Client: The target is an archaeal ParE toxin from the parDE type II toxin-antitoxin system: MTNYKVLVSQTAAKELRVLEKSLQDRIKERLRGLSKDPINSTGRLDVKKLSGTGRNYSRLMVGDYRVIFFVDGMKIKVVRIAKRSDVYSWLD

The starting antibody Fv, numbered sequentially along each chain, is: VH: QVQLVQSGAEVKKPGASVKVSCKASGYTFLAYYMHWVRQAPGQGLEWMGTIDPNSGSTNYAQKFQGRVSMTRDTSTSTVYMELSSLRYEDTAVYYCARLEEYGGWVSWIGLDEVEDYWGQGTLVTVSS VL: QSVLTQPASVSGSPGQSITISCTGTSSEVGRLNSVSWYQQHPGKAPKLMIYEVSKRPSGVSSRFSGSKSGNTASLTISGLQAEDEADYYCFSYAGIDIYVFGGGTKLTVL

This is the structural model for those sequences.
């Protein structure tokens, strides 16, 4: 079975590490699912494309948090993990 | 299950070129960088360069700029390292390796097993 | 362009703890949380012992630990055993997909 490699920015890694353990585990499990189905063909993940950023970002929702990522070849690159309001401020 | 299988030993004369192959299996070839590392007899490990098999993009150590070329064939999951203008000092074992390092990006812990994989090494001897 | 400096050799007796240092410029080691440590026995390919400064791959003994302070990374081996006799290399990202190995440290178990 083909898995995409998941890479996380230094910023996103720090953002993940300050979250409660249960939320960290949920985010990790969702990213594991994404690595096996990066286009979300099964529809099991809460993924949407983000427009207007100049790069092809998508977001994965986990509770109140958004995992912002893009696909680069066979790699999933996570740039941010933050609450909805925080995410929109940096996209500008 | 991951395997990196390299081409056999080579003997070359100074000034010649050598091309070493590394065939990958047991994992998603396009998802991981491939590194080349050499080790002269009795010496330390020396990083030569990396290739992204997906794009073909390469980065080389400054010492090898202009003499090294790394390529890949995605249909056979094979990477190649060619070193030209060989000198006696290029006598070494050359390794391909899938290393746990991703250009400043953090590898995701718990999604993949964290392991490096090394080819068996290819001895290149440069002699008259 | 930068060099990771390791001592050429260290030695210890069985059961002791030893530490191998790896010192670079502040821009390479001090800013990156990606320093790795490799063990190499004679005639064999290197084996990853520590990644991301202090993390152990599955199957690596807890006797091996890593840390960083300033621009120096350290590998510590506790409860030294004869099979730990090997060469040890630090490895780090050196900017824009450029990497470097330290010069290596020969560990002798006396």
């Amino acid at each position: 079975m083909t898995n995409y490699k998941v890479l996380v920015s230094q910023t996103a890694a720090k953002e993940l590490r300050v979250l409660e353990k249960s939320l960290q585990d949920r985010i990790k499990e969702r990213l594991r699912g994404l690595s096996k189905d990066p286009i979300n063909s099964t529809g099991r993940l809460d993924v949407k494309k983000l427009s207007g950023t100049g790069r092809n970002y998508s977001r994965l929702m986990v509770g109140d948090y958004r995992v912002i990522f893009f696909v680069d070849g066979m790699k999933i690159k996570v740039v941010r993990i933050a609450k909805r309001s925080d995410v929109y401020s940096w996209l500008d | 299950q991951v395997q990196l299988v390299q081409s056999g030993a080579e003997v070359k004369k100074p000034g010649a070129s050598v091309k070493v192959s590394c065939k990958a299996s047991g994992y998603t070839f396009l998802a991981y960088y491939m590194h080349w590392v050499r080790q002269a007899p009795g010496q330390g490990l020396e990083w030569m360069g990396t290739i992204d098999p997906n794009s073909g993009s390469t980065n080389y150590a400054q010492k090898f700029q202009g003499r090294v070329s790394m390529t890949r064939d995605t249909s056979t999951s094979t990477v190649y390292m060619e070193l030209s203008s060989l000198r006696y000092e290029d006598t070494a074992v050359y390794y391909c390796a899938r290393l746990e390092e991703y250009g400043g990006w953090v590898s995701w812990i718990g999604l993949d097993e964290v392991e490096d994989y090394w080819g068996q090494g290819t001895l290149v001897t440069v002699s008259s | 362009q930068s060099v990771l400096t390791q001592p050429a050799s260290v030695s210890g007796s069985p059961g002791q703890s030893i530490t191998i240092s790896c010192t670079g410029t502040s821009s390479e080691v001090g800013r990156l949380n990606s320093v790795s440590w490799y063990q190499q026995h004679p005639g064999k390919a290197p084996k990853l012992m520590i990644y991301e400064v202090s993390k152990r791959p599955s199957g690596v003994s807890s006797r091996f630990s890593g840390s960083k302070s300033g621009n120096t990374a350290s590998l510590t081996i506790s409860g030294l055993q004869a099979e730990d006799e090997a060469d040890y290399y630090c490895f780090s990202y050196a900017g824009i997909d450029i990497y470097v190995f330290g010069g290596g440290t020969k560990l002798t178990v006396l």

Consultant: All structures and outcomes here are predictions from a structural model, unverified by measurement.

Client: Is heavy N54F predicted to bind more tightly than the starting design?

Consultant: Yes, far more tightly. The starting design has no reliable pose, whereas this candidate docks with heavy F54, in CDR-H2, against the target's loop residues G73 and M74. An aromatic ring probably suits that glycine and methionine surface better than a small polar amide. This becomes the baseline.

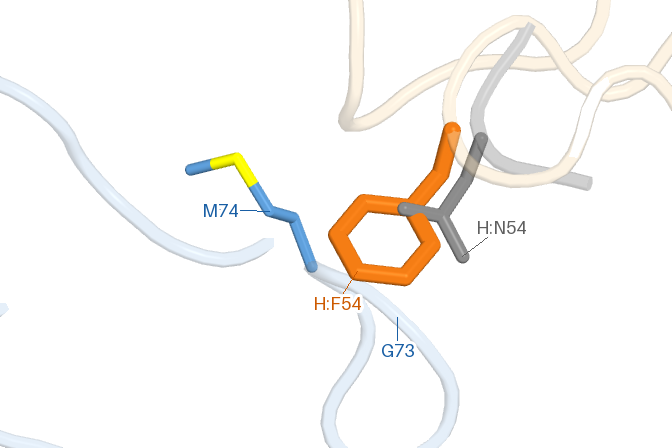
Heavy N54F beside target G73 and M74, with the old side chain gray, the new one orange and target residues blue. Dashes in these pictures mark polar contacts in a single prediction; some don't hold up in repeat predictions, and the text doesn't count them.

Client: Is heavy Y32F/F54P with light K55G a gain or a loss?

Consultant: A large predicted loss, with no dependable pose. In the baseline, heavy Y32 in CDR-H1 rests on target K5, heavy F54 covers G73 and M74, and light K55 in CDR-L2 has no consistent contact. Removing the ring at heavy 54 is a plausible cause, but the mutations are not separated.

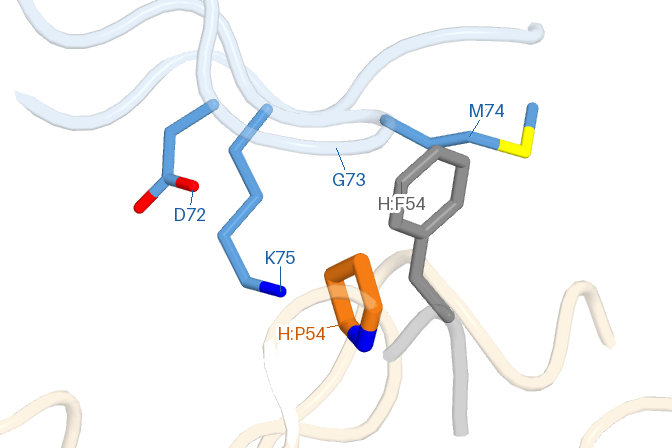
Heavy F54P with target D72, G73, M74 and K75.

Client: Is heavy Y33D/V106R better, worse or the same?

Consultant: Better, by prediction. In CDR-H1, heavy Y33 lies against target K75, and aspartate turns that contact into a salt bridge. In CDR-H3, heavy R106 keeps valine's backbone hydrogen bond with target V8 and adds packing against Q10. Heavy W108 also gains contact with target L31, while heavy G104 loses its hydrogen bond to Q10. Charge pairing and longer reach may both help, and both mutations enter the baseline.

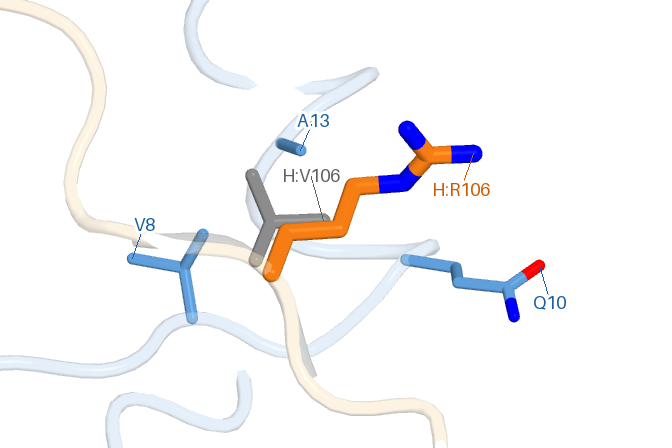
Heavy V106R with target V8, Q10 and A13.

Client: Does heavy A31P tighten predicted binding?

Consultant: No, it is about as tight. Heavy A31 in CDR-H1 only grazes target N3, K5, M74 and K75. Proline settles against M74, and heavy Y102 picks up K75, but the extra contact brings no clear benefit. The baseline keeps alanine.

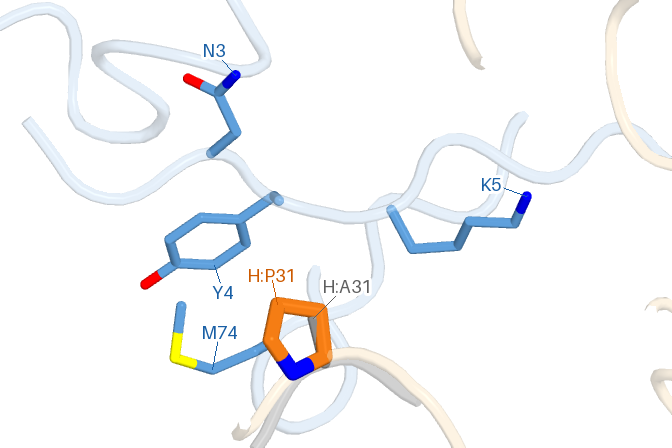
Heavy A31P with target N3, Y4, K5 and M74.

Client: Would you call heavy Y102F/G104A a gain or a loss?

Consultant: A predicted loss. Heavy Y102 in CDR-H3 lies against target K5 and L7, while phenylalanine finds no stable contact. Heavy G104 skims target Q10, and alanine merely brushes V8, S9 and Q10. Either the missing hydroxyl or the reduced backbone freedom could unsettle the loop.

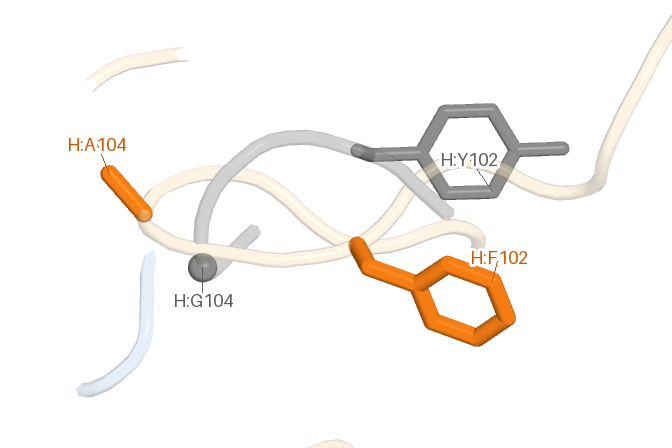
Heavy Y102F/G104A, with the old binder laid onto the new pose and no target residue near enough to draw.

Client: How does heavy E100D compare with the baseline?

Consultant: About the same in the model. Heavy E100 in CDR-H3 hardly reaches target K5, while aspartate forms a salt bridge with it, and heavy Y102 adds contact with K75. The cost of stripping water from the charges may offset the new pairing. Glutamate stays.

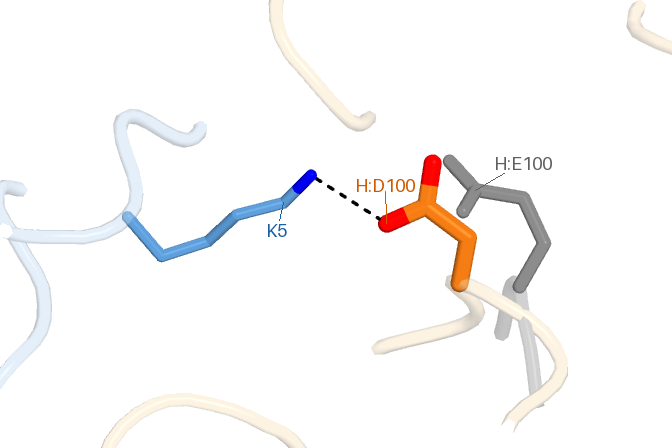
Heavy E100D with target K5.

Client: Is heavy A31V/Y102R/R106Y expected to bind more tightly?

Consultant: No, far less tightly, and the model cannot place it reliably. The mutations replace a marginal contact at heavy 31, the ring lying on target K5 and L7, and the arginine against Q10. A positive charge at heavy 102 might repel target K5, though no single mutation can be blamed.

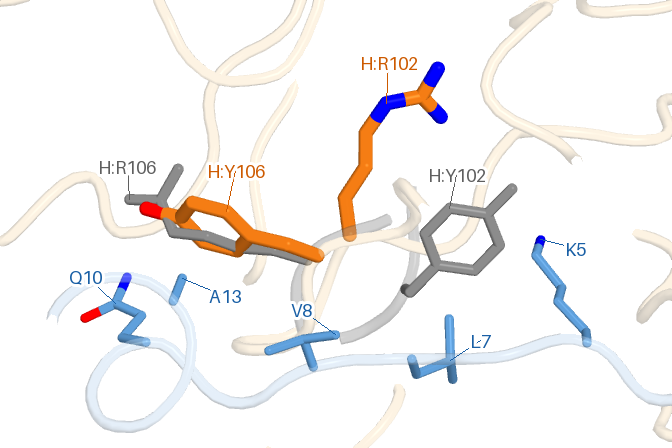
Heavy R106Y and Y102R with target K5, L7, V8, Q10 and A13.

Client: Is heavy Y102G alone a gain or a loss?

Consultant: A large predicted loss, again without a credible pose. Glycine removes the ring that covers target L7 and the hydrocarbon stem of K5, and it makes the loop more flexible. This single mutation suggests that the tyrosine helps anchor CDR-H3.

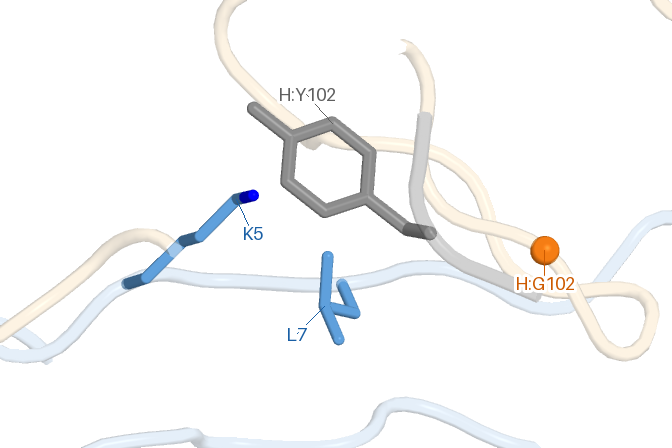
Heavy Y102G with target K5 and L7.

Client: Is heavy A31P/W108R with light Y93L better, worse or the same?

Consultant: Predicted to be better. Heavy P31 rests on target K5 and M74, which alanine only grazes. Heavy R108 gives up tryptophan's contacts with target V6, K28 and L31 and makes no lasting ones itself. Light 93, in CDR-L3, has no consistent contact either way.

Nearby, heavy I109 gains packing on target V8 and a backbone hydrogen bond to K28, and heavy Y102 reaches K75, while heavy S107 loses a hydrogen bond to K5. Since A31P alone changes little, the other mutations probably contribute, perhaps by letting CDR-H3 reseat. All three join the baseline.

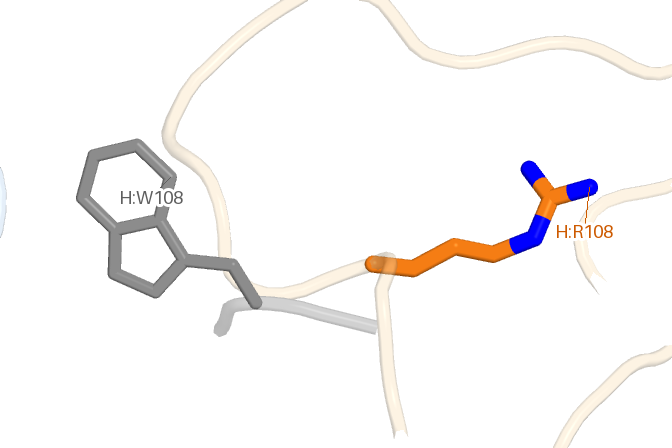
Heavy W108R, with the old binder laid onto the new pose and no target residue near enough to draw.

Client: Does heavy W105S/S107I/G110V bind more tightly in the model?

Consultant: No, far less tightly. Heavy W105 in CDR-H3 spreads across target L7, V8, S9, F70, K77 and V79, and serine holds none of them. Heavy V110 lacks glycine's backbone hydrogen bond to target R32, and heavy 107 remains peripheral. The pose shifts, losing the hydrogen bonds from heavy R106 and I109 and the contact of heavy P31 with K5. Uncovering the tryptophan's largely hydrophobic patch is a likely contributor.

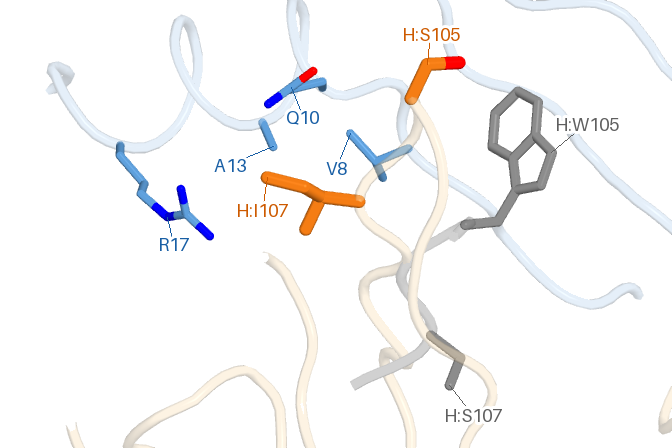
Heavy W105S/S107I with target V8, Q10, A13 and R17, the old binder laid onto the new pose.

Client: Is heavy R106Y/S107N a gain or a loss?

Consultant: A large predicted loss, leaving no trustworthy pose. In the baseline, heavy R106 pairs its backbone with target V8 and leans on Q10, while heavy S107 skims K5, V6 and L7. The new side chains may disturb that close approach to the strand. Both candidates with heavy Y106 lose their pose, but neither tests it alone.

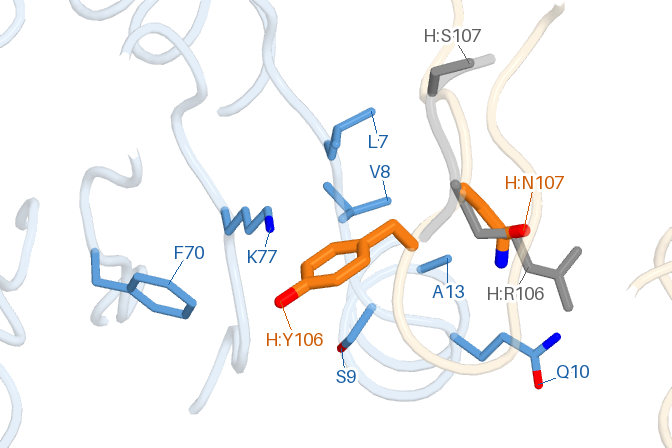
Heavy R106Y/S107N with target L7, V8, S9, Q10, A13, F70 and K77.

Client: Where does heavy T28S stand against the baseline?

Consultant: Predicted to be about the same. Either residue at this CDR-H1 position only brushes target M1, T2 and N3, so the methyl group seems to matter little. Threonine stays.

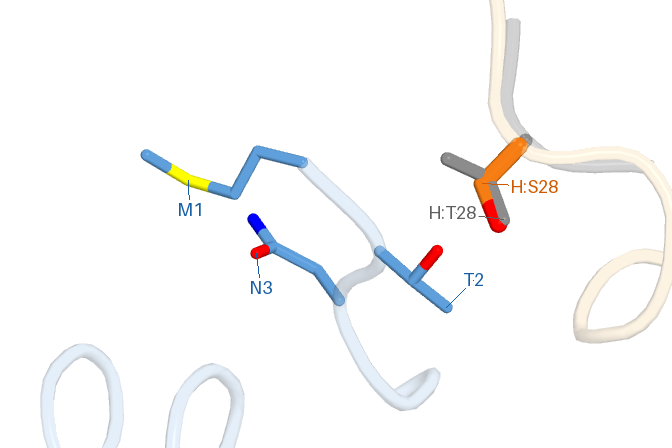
Heavy T28S with target M1, T2 and N3.

Client: Is heavy Y102F/G110T predicted to bind more tightly?

Consultant: No, far less tightly. Heavy F102 keeps tyrosine's contacts with target K5, L7 and K75. Heavy T110 keeps the backbone hydrogen bond to R32 and adds packing on V6, though heavy I109 loses its bond to K28. These contacts do not explain so large a drop, and either mutation could be responsible.

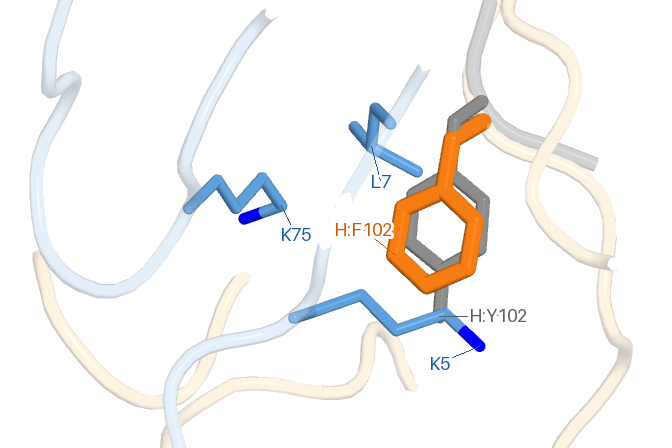
Heavy Y102F with target K5, L7 and K75.

Client: Does heavy Y102Q come out as a gain or a loss?

Consultant: A large predicted loss. Glutamine makes no stable contact where tyrosine lies against target K5, L7 and K75. A flexible polar side chain apparently cannot replace the broad, flat ring.

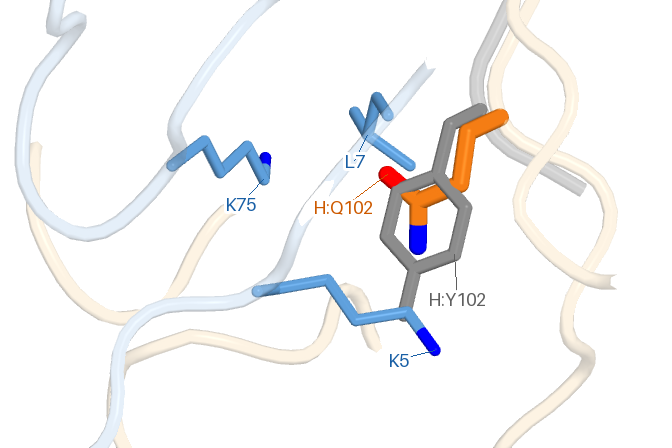
Heavy Y102Q with target K5, L7 and K75.

Client: Is heavy Y32R/G110M/L111D better, worse or the same?

Consultant: About the same, by prediction. Heavy L111 in CDR-H3 nestles against target V6, K28, L31 and R32, with a backbone hydrogen bond to R32. Aspartate loses all of this, but heavy M110 takes over the same packing while keeping its own backbone bond to R32. Heavy R32 still lies on target K5, now with like charges close together. Methionine seems to compensate for the missing leucine, and the baseline is unchanged.

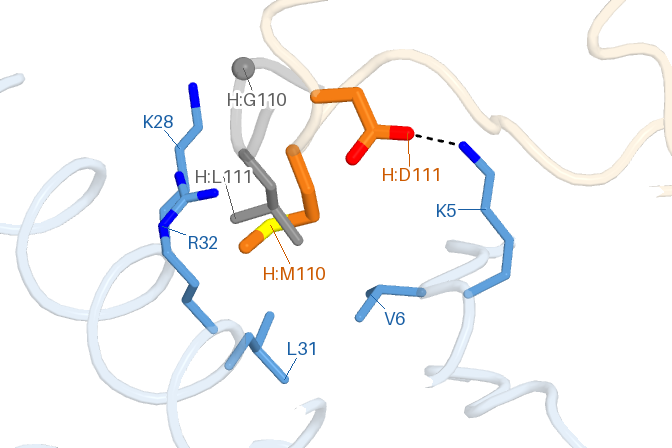
Heavy G110M/L111D with target K5, V6, K28, L31 and R32.

Client: Is heavy D52G/L111P expected to bind more tightly?

Consultant: No, far less tightly, with no reliable pose. Glycine removes the salt bridge between heavy D52, in CDR-H2, and target K75. Proline replaces the leucine against target V6, K28, L31 and R32 and constrains the backbone that bonds to R32. Either change could be costly.

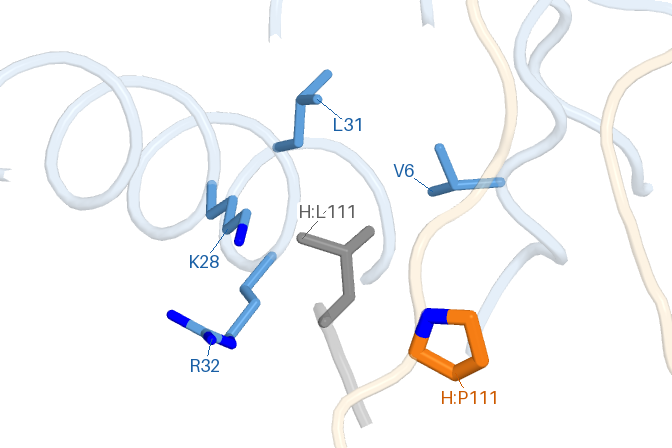
Heavy L111P with target V6, K28, L31 and R32, the variant laid onto the earlier design's pose.

Client: Is heavy W105Y/R106V/G110Q a gain or a loss?

Consultant: A large predicted loss. Heavy Y105 retains target L7, V8, S9 and K77 but misses F70 and V79. Heavy V106 keeps the backbone bond to V8 and packs there instead of on Q10. Heavy Q110 loses the bond to R32, only skimming it and K28.

Elsewhere, heavy I109 gains target L16 and light K55 moves away from the like-charged R17, but heavy P31 loses K5 and heavy R108 comes close to that lysine. The smaller ring's reduced coverage may be part of the cost.

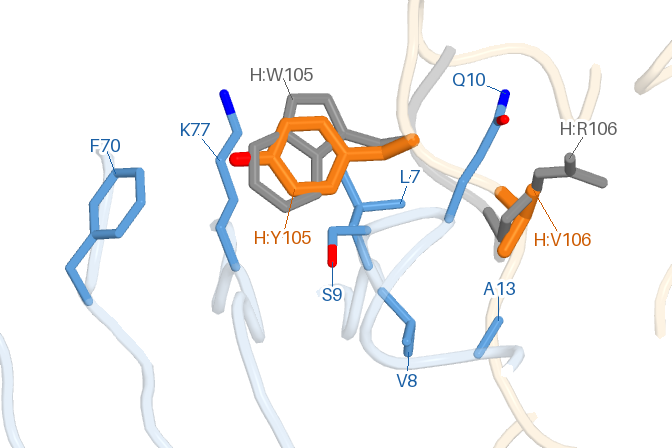
Heavy W105Y/R106V with target L7, V8, S9, Q10, A13, F70 and K77.

Client: Which design is best overall?

Consultant: The one carrying heavy A31P/Y33D/N54F/V106R/W108R and light Y93L. It has a confidently modelled interface and is predicted to bind far better than the start.

Its sequence is: VH: QVQLVQSGAEVKKPGASVKVSCKASGYTFLPYDMHWVRQAPGQGLEWMGTIDPFSGSTNYAQKFQGRVSMTRDTSTSTVYMELSSLRYEDTAVYYCARLEEYGGWRSRIGLDEVEDYWGQGTLVTVSS VL: QSVLTQPASVSGSPGQSITISCTGTSSEVGRLNSVSWYQQHPGKAPKLMIYEVSKRPSGVSSRFSGSKSGNTASLTISGLQAEDEADYYCFSLAGIDIYVFGGGTKLTVL

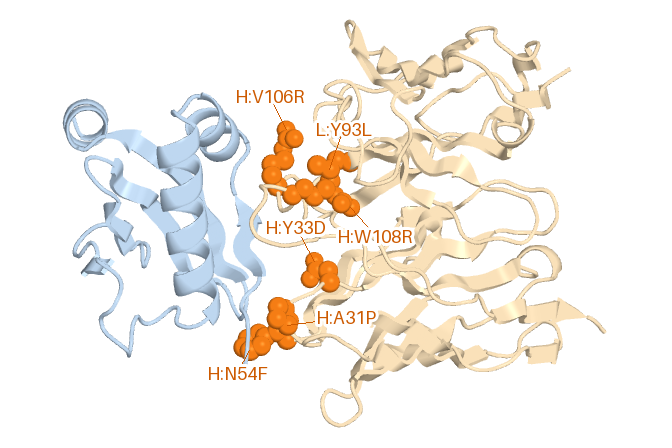
The whole final complex, with the target pale blue, the binder pale orange and side chains that differ from the start as orange spheres.

Client: What does this target want from a binder?

Consultant: The predictions favor an interface carried by the heavy chain, with aromatic rings at three sites: heavy F54 on target G73 and M74, heavy Y102 on K5, L7 and K75, and heavy W105 on the strand surface that includes L7, F70 and V79. Single mutations support the first two, while the evidence for tryptophan comes from combinations.

They also favor acids facing the target's lysines, with heavy D33 and D52 pairing with K75, and heavy E100, which pairs with K5 in the final design. Heavy L30, P31 and Y32 add packing around target M74 and K5. The CDR-H3 backbone bonds to target V8 through heavy R106, and to K28 and R32 through heavy 109 to 111. The patch around target V6 and L31 suits a hydrophobic side chain, either heavy L111 or, apparently, methionine at 110.

The predictions argue against replacing heavy Y102, shrinking the rings at heavy 54 or 105, or combining mutations that disturb those backbone bonds. Extra contacts alone are not enough, as heavy A31P and E100D show when each is made singly.